User: The target is the addiction module toxin RelE.

Target sequence: MPAKTAPSRKPLKWVGSSRKNVAALPEDVQDVFGSALLDVQYGDTPDGARPFGEGLPHEIWKIVEDFDGDTYRAVYTAAFPEVVYVLDAFMKKSKTGIKTPQADKDRVLARFKAAQQDYLTHHRRRGGQ

Starting minibinder sequence: GLEEREAIREKLKAKLRSQNKEDIKKLGKPAKGAFKVAVKIQDLSELYLAGDDEAAKEIKKLLR

Modelled complex:
């Protein structure tokens, strides 16, 4: 049977200051994350994307990009059928320490909970966008 | 109407995705400003769906 429909694109929503968080990163990093997030909107998993881990819900994913000696993360969830949420973006120095600072993890988790709440509200709201 | 505007928006998003993939193939990375374009397209798409004439002109330029 031939393919019946083209893939649909999920809209992208920015939780809290996550859009500003991405915009504060080096421009080359912003461009990698923007391209990767577009792929997520079409239902793909970009190269370098994986679950956040570190005890956070498995629905929370990160895109990792190394640039100019530092490592950057864009954090998102695509667990909802109709929308991708961007939760955060930040730099992690490539020095010592293999774990994400607790403050960043706390912020990511709080924004994930906000995304869950927004999804419930959006599900009941007309249009929503 | 609205369905036609949604289709044009989706054509624009698909074109930008295709361009990003081509740029990555040629350059090893996205083109400079790809994120700013994605943000602009999101903002323009909302205005366009609302019937904004200036957004419509801008989207037509981007599709050419």
């Amino acid at each position: 049977m031939p393919a019946k429909t083209a893939p649909s694109r999920k809209p992208l929503k920015w939780v809290g200051s996550s859009r500003k968080n991405v915009a504060a990163l080096p421009e080359d990093v912003q461009d990698v994350f923007g391209s990767a997030l577009l792929d997520v909107q079409y239902g793909d998993t970009p190269d370098g994307a994986r679950p956040f881990g570190e005890g956070l819900p498995h629905e929370i994913w990160k895109i990792v990009e190394d640039f100019d000696g530092d490592t950057y993360r864009a954090v998102y969830t695509a667990a909802f059928p109709e929308v991708v949420y961007v939760l955060d973006a930040f730099m992690k120095k490539s020095k010592t320490g293999i774990k994400t600072p607790q403050a960043d993890k706390d912020r990511v988790l709080a924004r994930f909970k906000a995304a869950q709440q927004d999804y419930l509200t959006h599900h009941r709201r007309r249009g929503g966008q | 109407g609205l369905e036609e505007r949604e289709a044009i928006r989706e054509k624009l998003k698909a074109k930008l995705r295709s361009q990003n993939k081509e740029d990555i193939k040629k350059l090893g990375k996205p083109a400079k400003g790809a994120f700013k374009v994605a943000v602009k397209i999101q903002d323009l798409s909302e205005l366009y769906l609302a019937g904004d004439d200036e957004a419509a002109k801008e989207i037509k330029k981007l599709l050419r």

Model: Every effect here comes from comparing modelled interfaces, so structures and outcomes alike are computed, not measured.

User: What does R17Y do, in the binder's first helix?

Model: It is predicted to be neutral. The binder's R17 lies against target L38 and Y42 and forms salt bridges with target D39 and D44. Tyrosine keeps the packing but gives up the bridges. Elsewhere, binder N20 gains contact with L38, and binder A14 loses a backbone hydrogen bond to Y42. The gains and losses may roughly cancel. The starting design remains the parent, the best design so far, on which the next mutation is made.

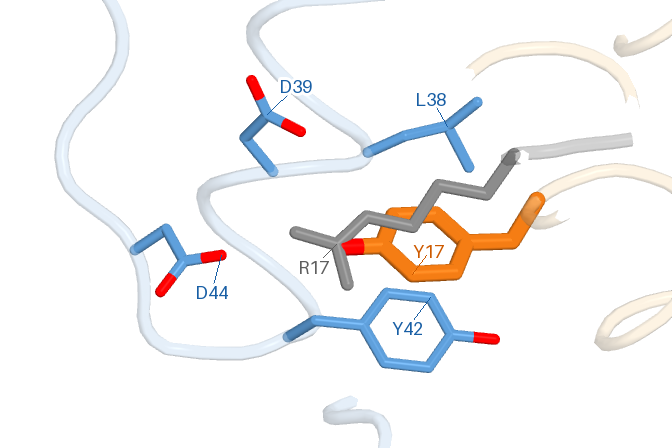
R17Y beside target L38, D39, Y42 and D44, with the old side chain in gray, the new one in orange and target residues in blue. Throughout, dashed lines are the polar contacts of just the one model drawn; the discussion ignores those that don't recur across predictions.

User: And V39Y, in the second helix?

Model: Computed binding goes down. Binder V39 only grazes target R19, and with tyrosine there the model finds no reliable placement for the binder. The larger ring may not fit this close to the target. Valine stays.

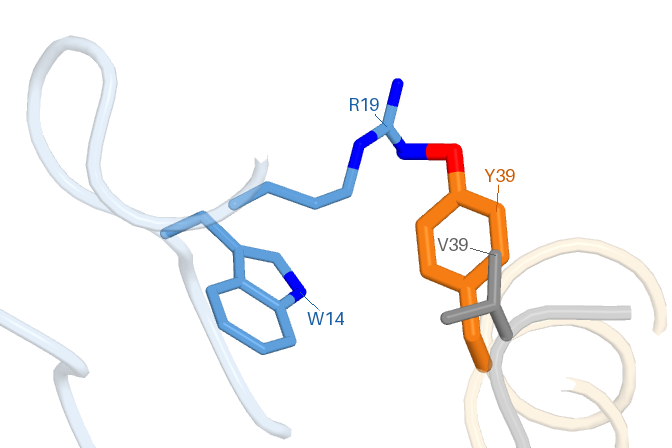
V39Y, shown with target W14 and R19.

User: The next step is P30Y, in the loop between the helices. How does it fare?

Model: This variant is far less likely to bind, by the model, and is dropped. In the parent, P30 rests against target D31, V32 and S35, while the variant has no dependable pose. Proline is compact and restricts the backbone, so it probably both fits this surface and shapes the loop.

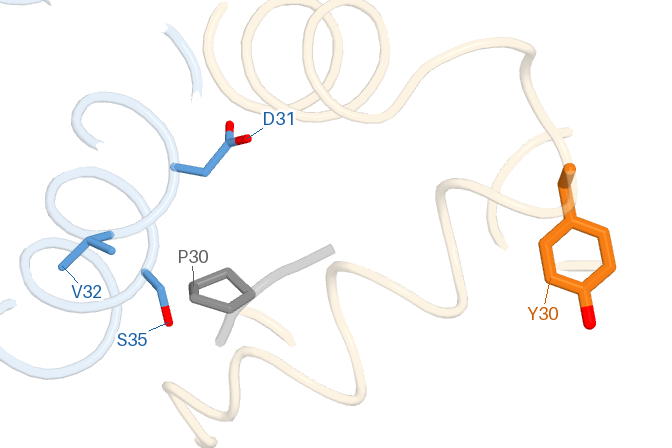
The P30Y variant laid onto the parent's pose, with target D31, V32 and S35.

User: What about its loop neighbour, with A31I?

Model: That is expected to hurt badly, so alanine is retained. Binder A31 makes only glancing contact with target D31, yet isoleucine leaves the model unsure where the binder sits. A bulky, branched side chain could crowd the interface or distort the loop.

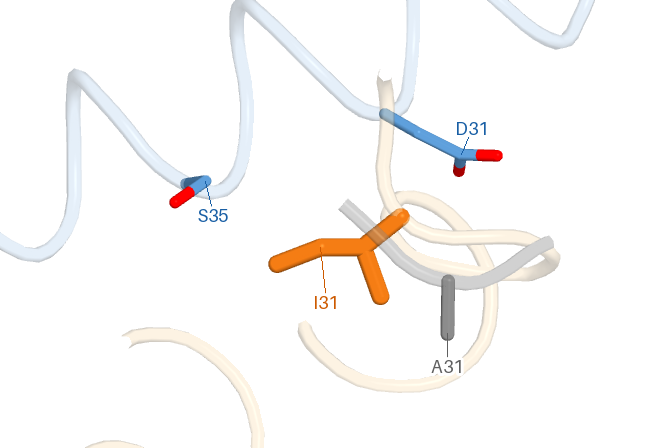
A31I superimposed on the parent's pose, near target D31 and S35.

User: Back in the first helix, what happens with N20T?

Model: Predicted binding is sharply reduced, and the parent stands. Binder N20 just brushes target S35 and L38, and the threonine variant cannot be placed with confidence. Such light contacts do not explain so large a loss, although threonine's branching near the backbone may suit this site poorly.

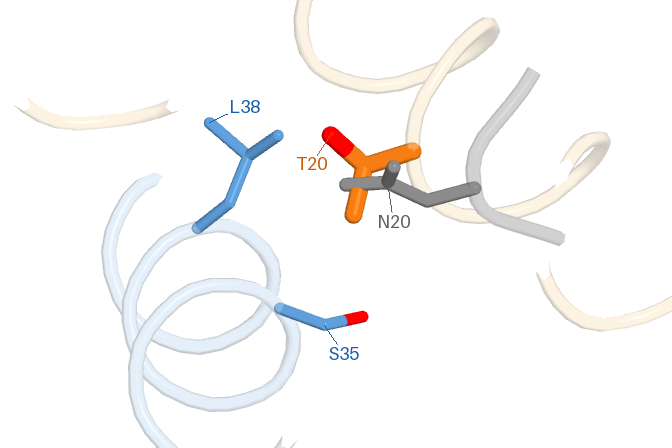
N20T overlaid on the parent's pose, with target S35 and L38.

User: How does K13L, in the same helix, compare?

Model: Predicted binding is improved. Binder K13 packs against target R9, bringing positive charges close together. Leucine keeps that contact without the charge, so the gain likely comes from relieving repulsion while still covering the arginine's hydrocarbon stem. The K13L design becomes the parent.

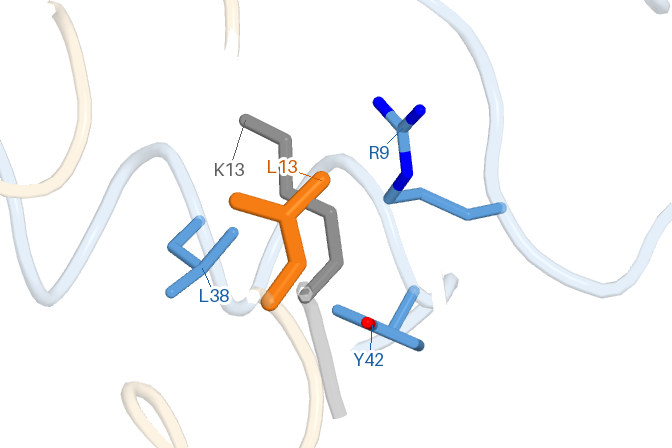
K13L among target R9, L38 and Y42.

User: What is the effect of G33R, in the loop?

Model: It is predicted to be strongly deleterious and is not kept. In the current parent, G33 makes backbone hydrogen bonds to target E27 and D31. Arginine might seem a natural partner for those acidic residues, but no convincing complex emerges. The loop may depend on glycine's small size or its unusual backbone freedom.

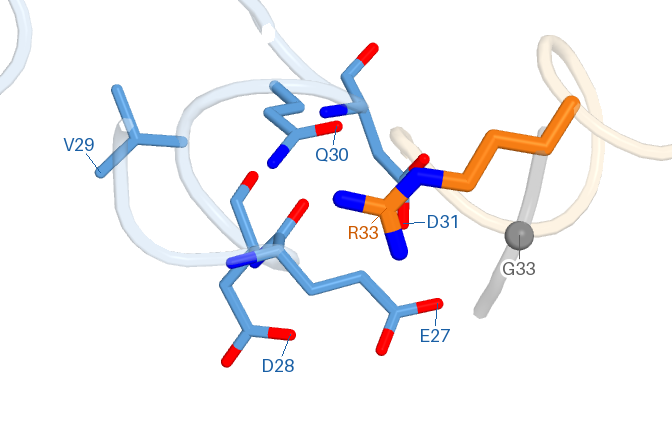
G33R laid onto the parent's pose, alongside target E27, D28, V29, Q30 and D31.

User: And lysine at that position, G33K?

Model: Computed binding goes down. Binder K33 keeps the backbone hydrogen bond to target D31 but loses the one to E27, and binder K29 loses its salt bridge with target D28. New contacts, from binder N20 to target S35 and from binder F35 to target A23, do not make up the difference. Both mutations suggest that this turn suits glycine better than a long, positive side chain, and G33 stays.

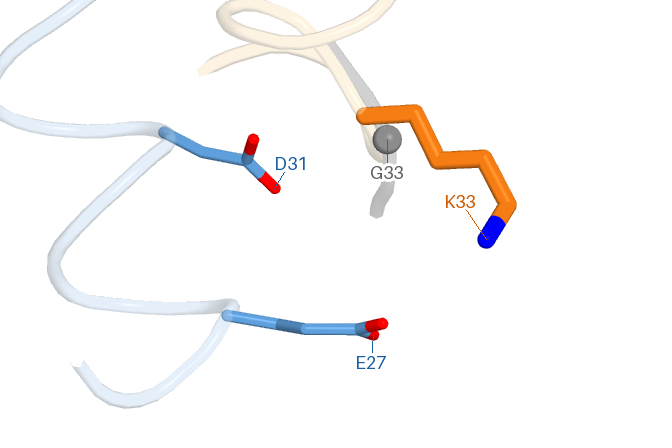
G33K next to target E27 and D31.

User: What does R17K do in the first helix?

Model: By the model, it makes the design much less likely to bind. Like arginine, lysine touches target L38 and Y42 and pairs with D39 and D44. Binder L13 and N20 gain hydrogen bonds to target Y42 and S35, respectively, while the bridge from binder K29 to target D28 disappears. These contacts do not account for the size of the drop. The parent keeps arginine.

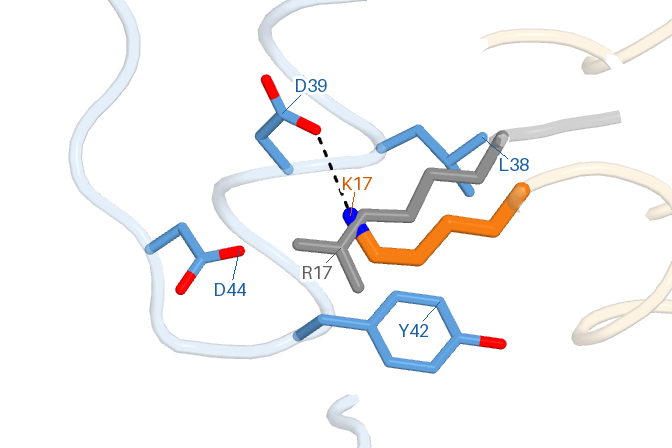
R17K with target L38, D39, Y42 and D44.

User: How about R17F?

Model: It is expected to hurt and is set aside. Phenylalanine still meets target L38, but loses arginine's contact with Y42 and its bridges to D39 and D44. Binder A14, L16 and K29 also lose their respective contacts with target Y42, L38 and D28. Tyrosine is tolerated without the bridges, so its hydroxyl may matter, though that comparison involves a different parent.

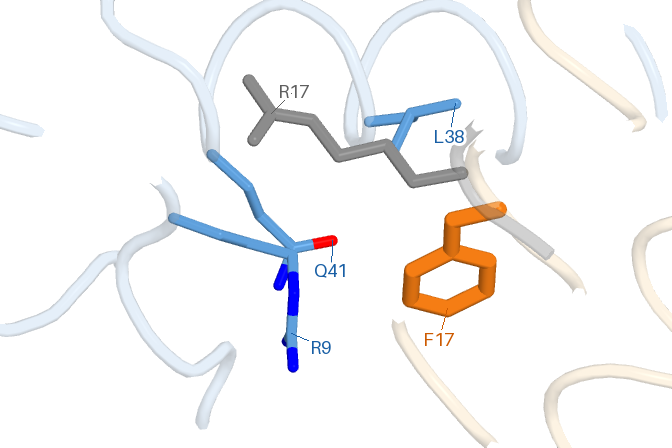
R17F, with the parent laid onto the variant's pose, near target R9, L38 and Q41.

User: And R17S?

Model: Computed binding falls steeply, so the parent is unchanged. The model cannot settle on a pose, and serine is probably too short to reach the target patch of L38, D39, Y42 and D44. Across this position, neither positive charge nor a ring alone seems sufficient. Arginine and tyrosine share length, a flat group and a polar tip, which may be what the site prefers.

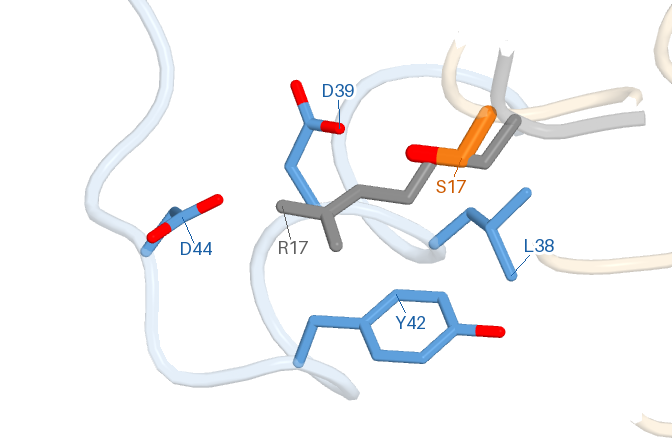
R17S, drawn with target L38, D39, Y42 and D44.

User: The next step is D43W, in the second helix. What is the result?

Model: Predicted binding is greatly reduced. Binder D43 forms a salt bridge with target R19, whereas tryptophan finds no consistent contact with the target. The mutation seems to trade a useful charge pair for a large ring with nothing to rest on. Aspartate is retained.

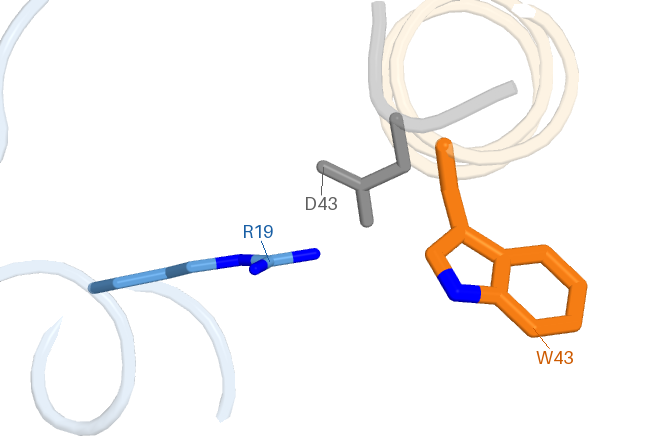
D43W and target R19.

User: What about F35D, near the start of that helix?

Model: The mutation is predicted to be highly deleterious and is discarded. Binder F35 nestles against target W14, V22, Q30 and G34, and makes a backbone hydrogen bond to D31. With aspartate, no trustworthy pose remains. A short, charged side chain is presumably a poor match for this largely nonpolar patch.

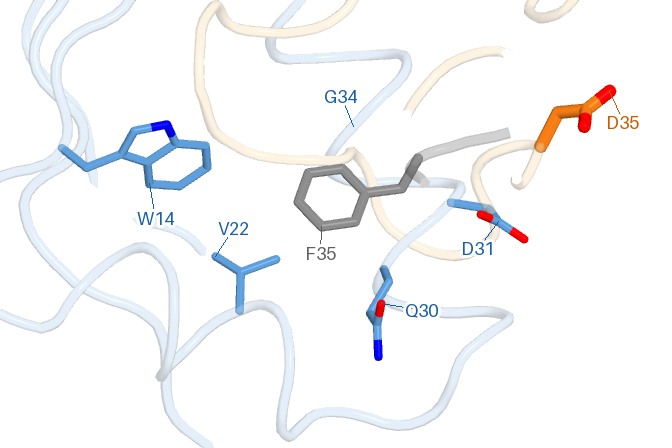
F35D superimposed on the parent's pose, with target W14, V22, Q30, D31 and G34.

User: How does A34F, one position earlier, turn out?

Model: Computed binding goes up substantially. Binder A34 contacts only target D31, through packing and a backbone hydrogen bond. Phenylalanine keeps both and extends over target G34 and S35. Glycine has no side chain, so G34 plausibly leaves a flat spot on the target helix for the ring to cover. Binder F35 also exchanges its contact with target G34 for one with A23, and binder N20 now hydrogen bonds to S35 instead of packing against it. The parent is now K13L+A34F.

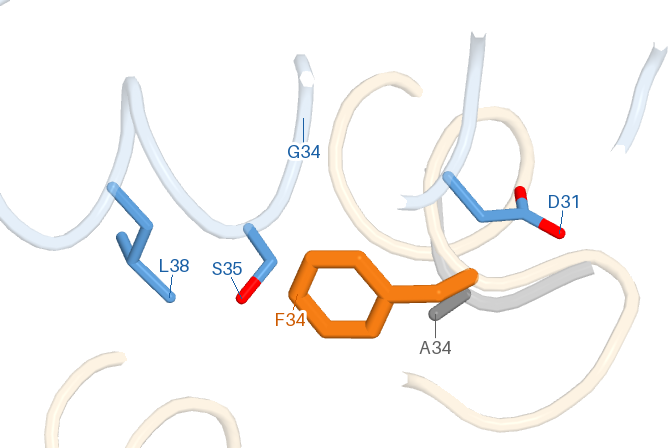
A34F beside target D31, G34, S35 and L38.

User: On that parent, what does F35I do?

Model: It is expected to hurt severely. Isoleucine keeps the backbone hydrogen bond to target D31 and touches Q30 and D31, but no longer reaches W14, V22 or A23. Binder K21, G33 and D43 lose their respective links to target D39, E27 and R19, although binder K36 gains a bridge to E27. Together with F35D, this suggests that the site needs the ring's reach and shape as well as its nonpolar character. F35 stays.

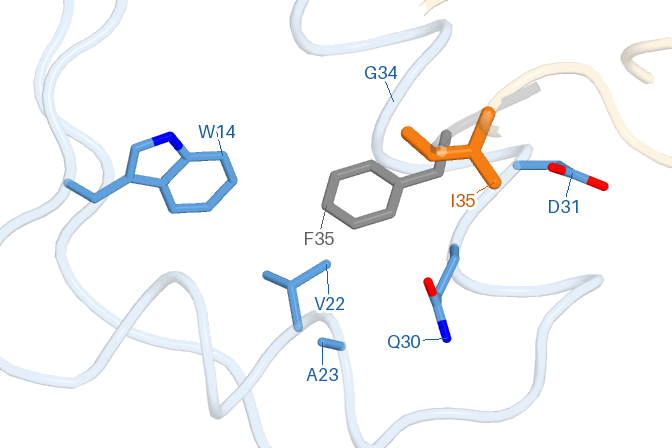
F35I among target W14, V22, A23, Q30, D31 and G34.

User: And L13Y, in the first helix?

Model: This one is predicted to be beneficial and is carried forward. Tyrosine lies against target R9, as leucine does. Binder Q42 gains a hydrogen bond to target W14, while binder K21 and G33 lose their links to target D39 and E27. An aromatic ring can interact favorably with arginine's positive group, which may explain the gain, though the contacts alone do not establish it.

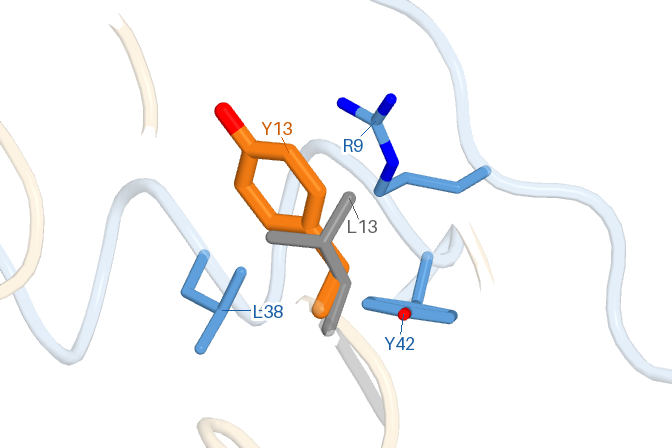
L13Y with target R9, L38 and Y42.

User: Which design ranks best overall?

Model: The one carrying K13Y+A34F relative to the start. By the model it is far more likely to bind than the starting design, and its interface is predicted with confidence.

Its sequence: GLEEREAIREKLYAKLRSQNKEDIKKLGKPAKGFFKVAVKIQDLSELYLAGDDEAAKEIKKLLR

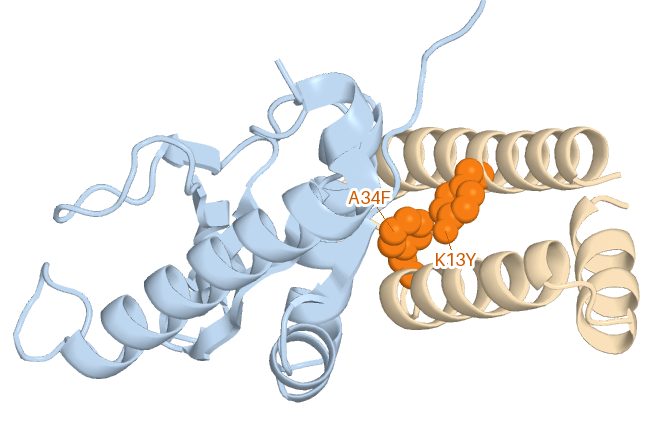
The whole final complex, with the target in pale blue, the binder in pale orange and the side chains changed by K13Y+A34F as orange spheres.

User: What does this target want from a binder?

Model: The predictions favor a pair of aromatic rings at the start of the binder's second helix: F34 over target D31, G34 and S35, and F35 against target W14, V22, A23 and Q30. In the preceding binder loop, they favor compact residues, with P30 resting on the target, A31 beside it and G33 making a backbone hydrogen bond to target D31.

On either side, they favor matching the target's charged groups. Binder position 13 does better uncharged against target R9, with tyrosine the best of those tried. Binder R17 combines packing against target L38 and Y42 with bridges to D39 and D44, and tyrosine is its only tested replacement that holds level. Binder D43 supplies a negative charge for target R19, while the binder's amides N20 and Q42 hydrogen bond to target S35 and W14, respectively.

In the binder, the predictions argue against lysine at 13, larger side chains at 30, 31, 33 or 39, threonine at 20, and giving up the ring at 35 or the acid at 43. They also disfavor serine, phenylalanine and even the similarly charged lysine at 17.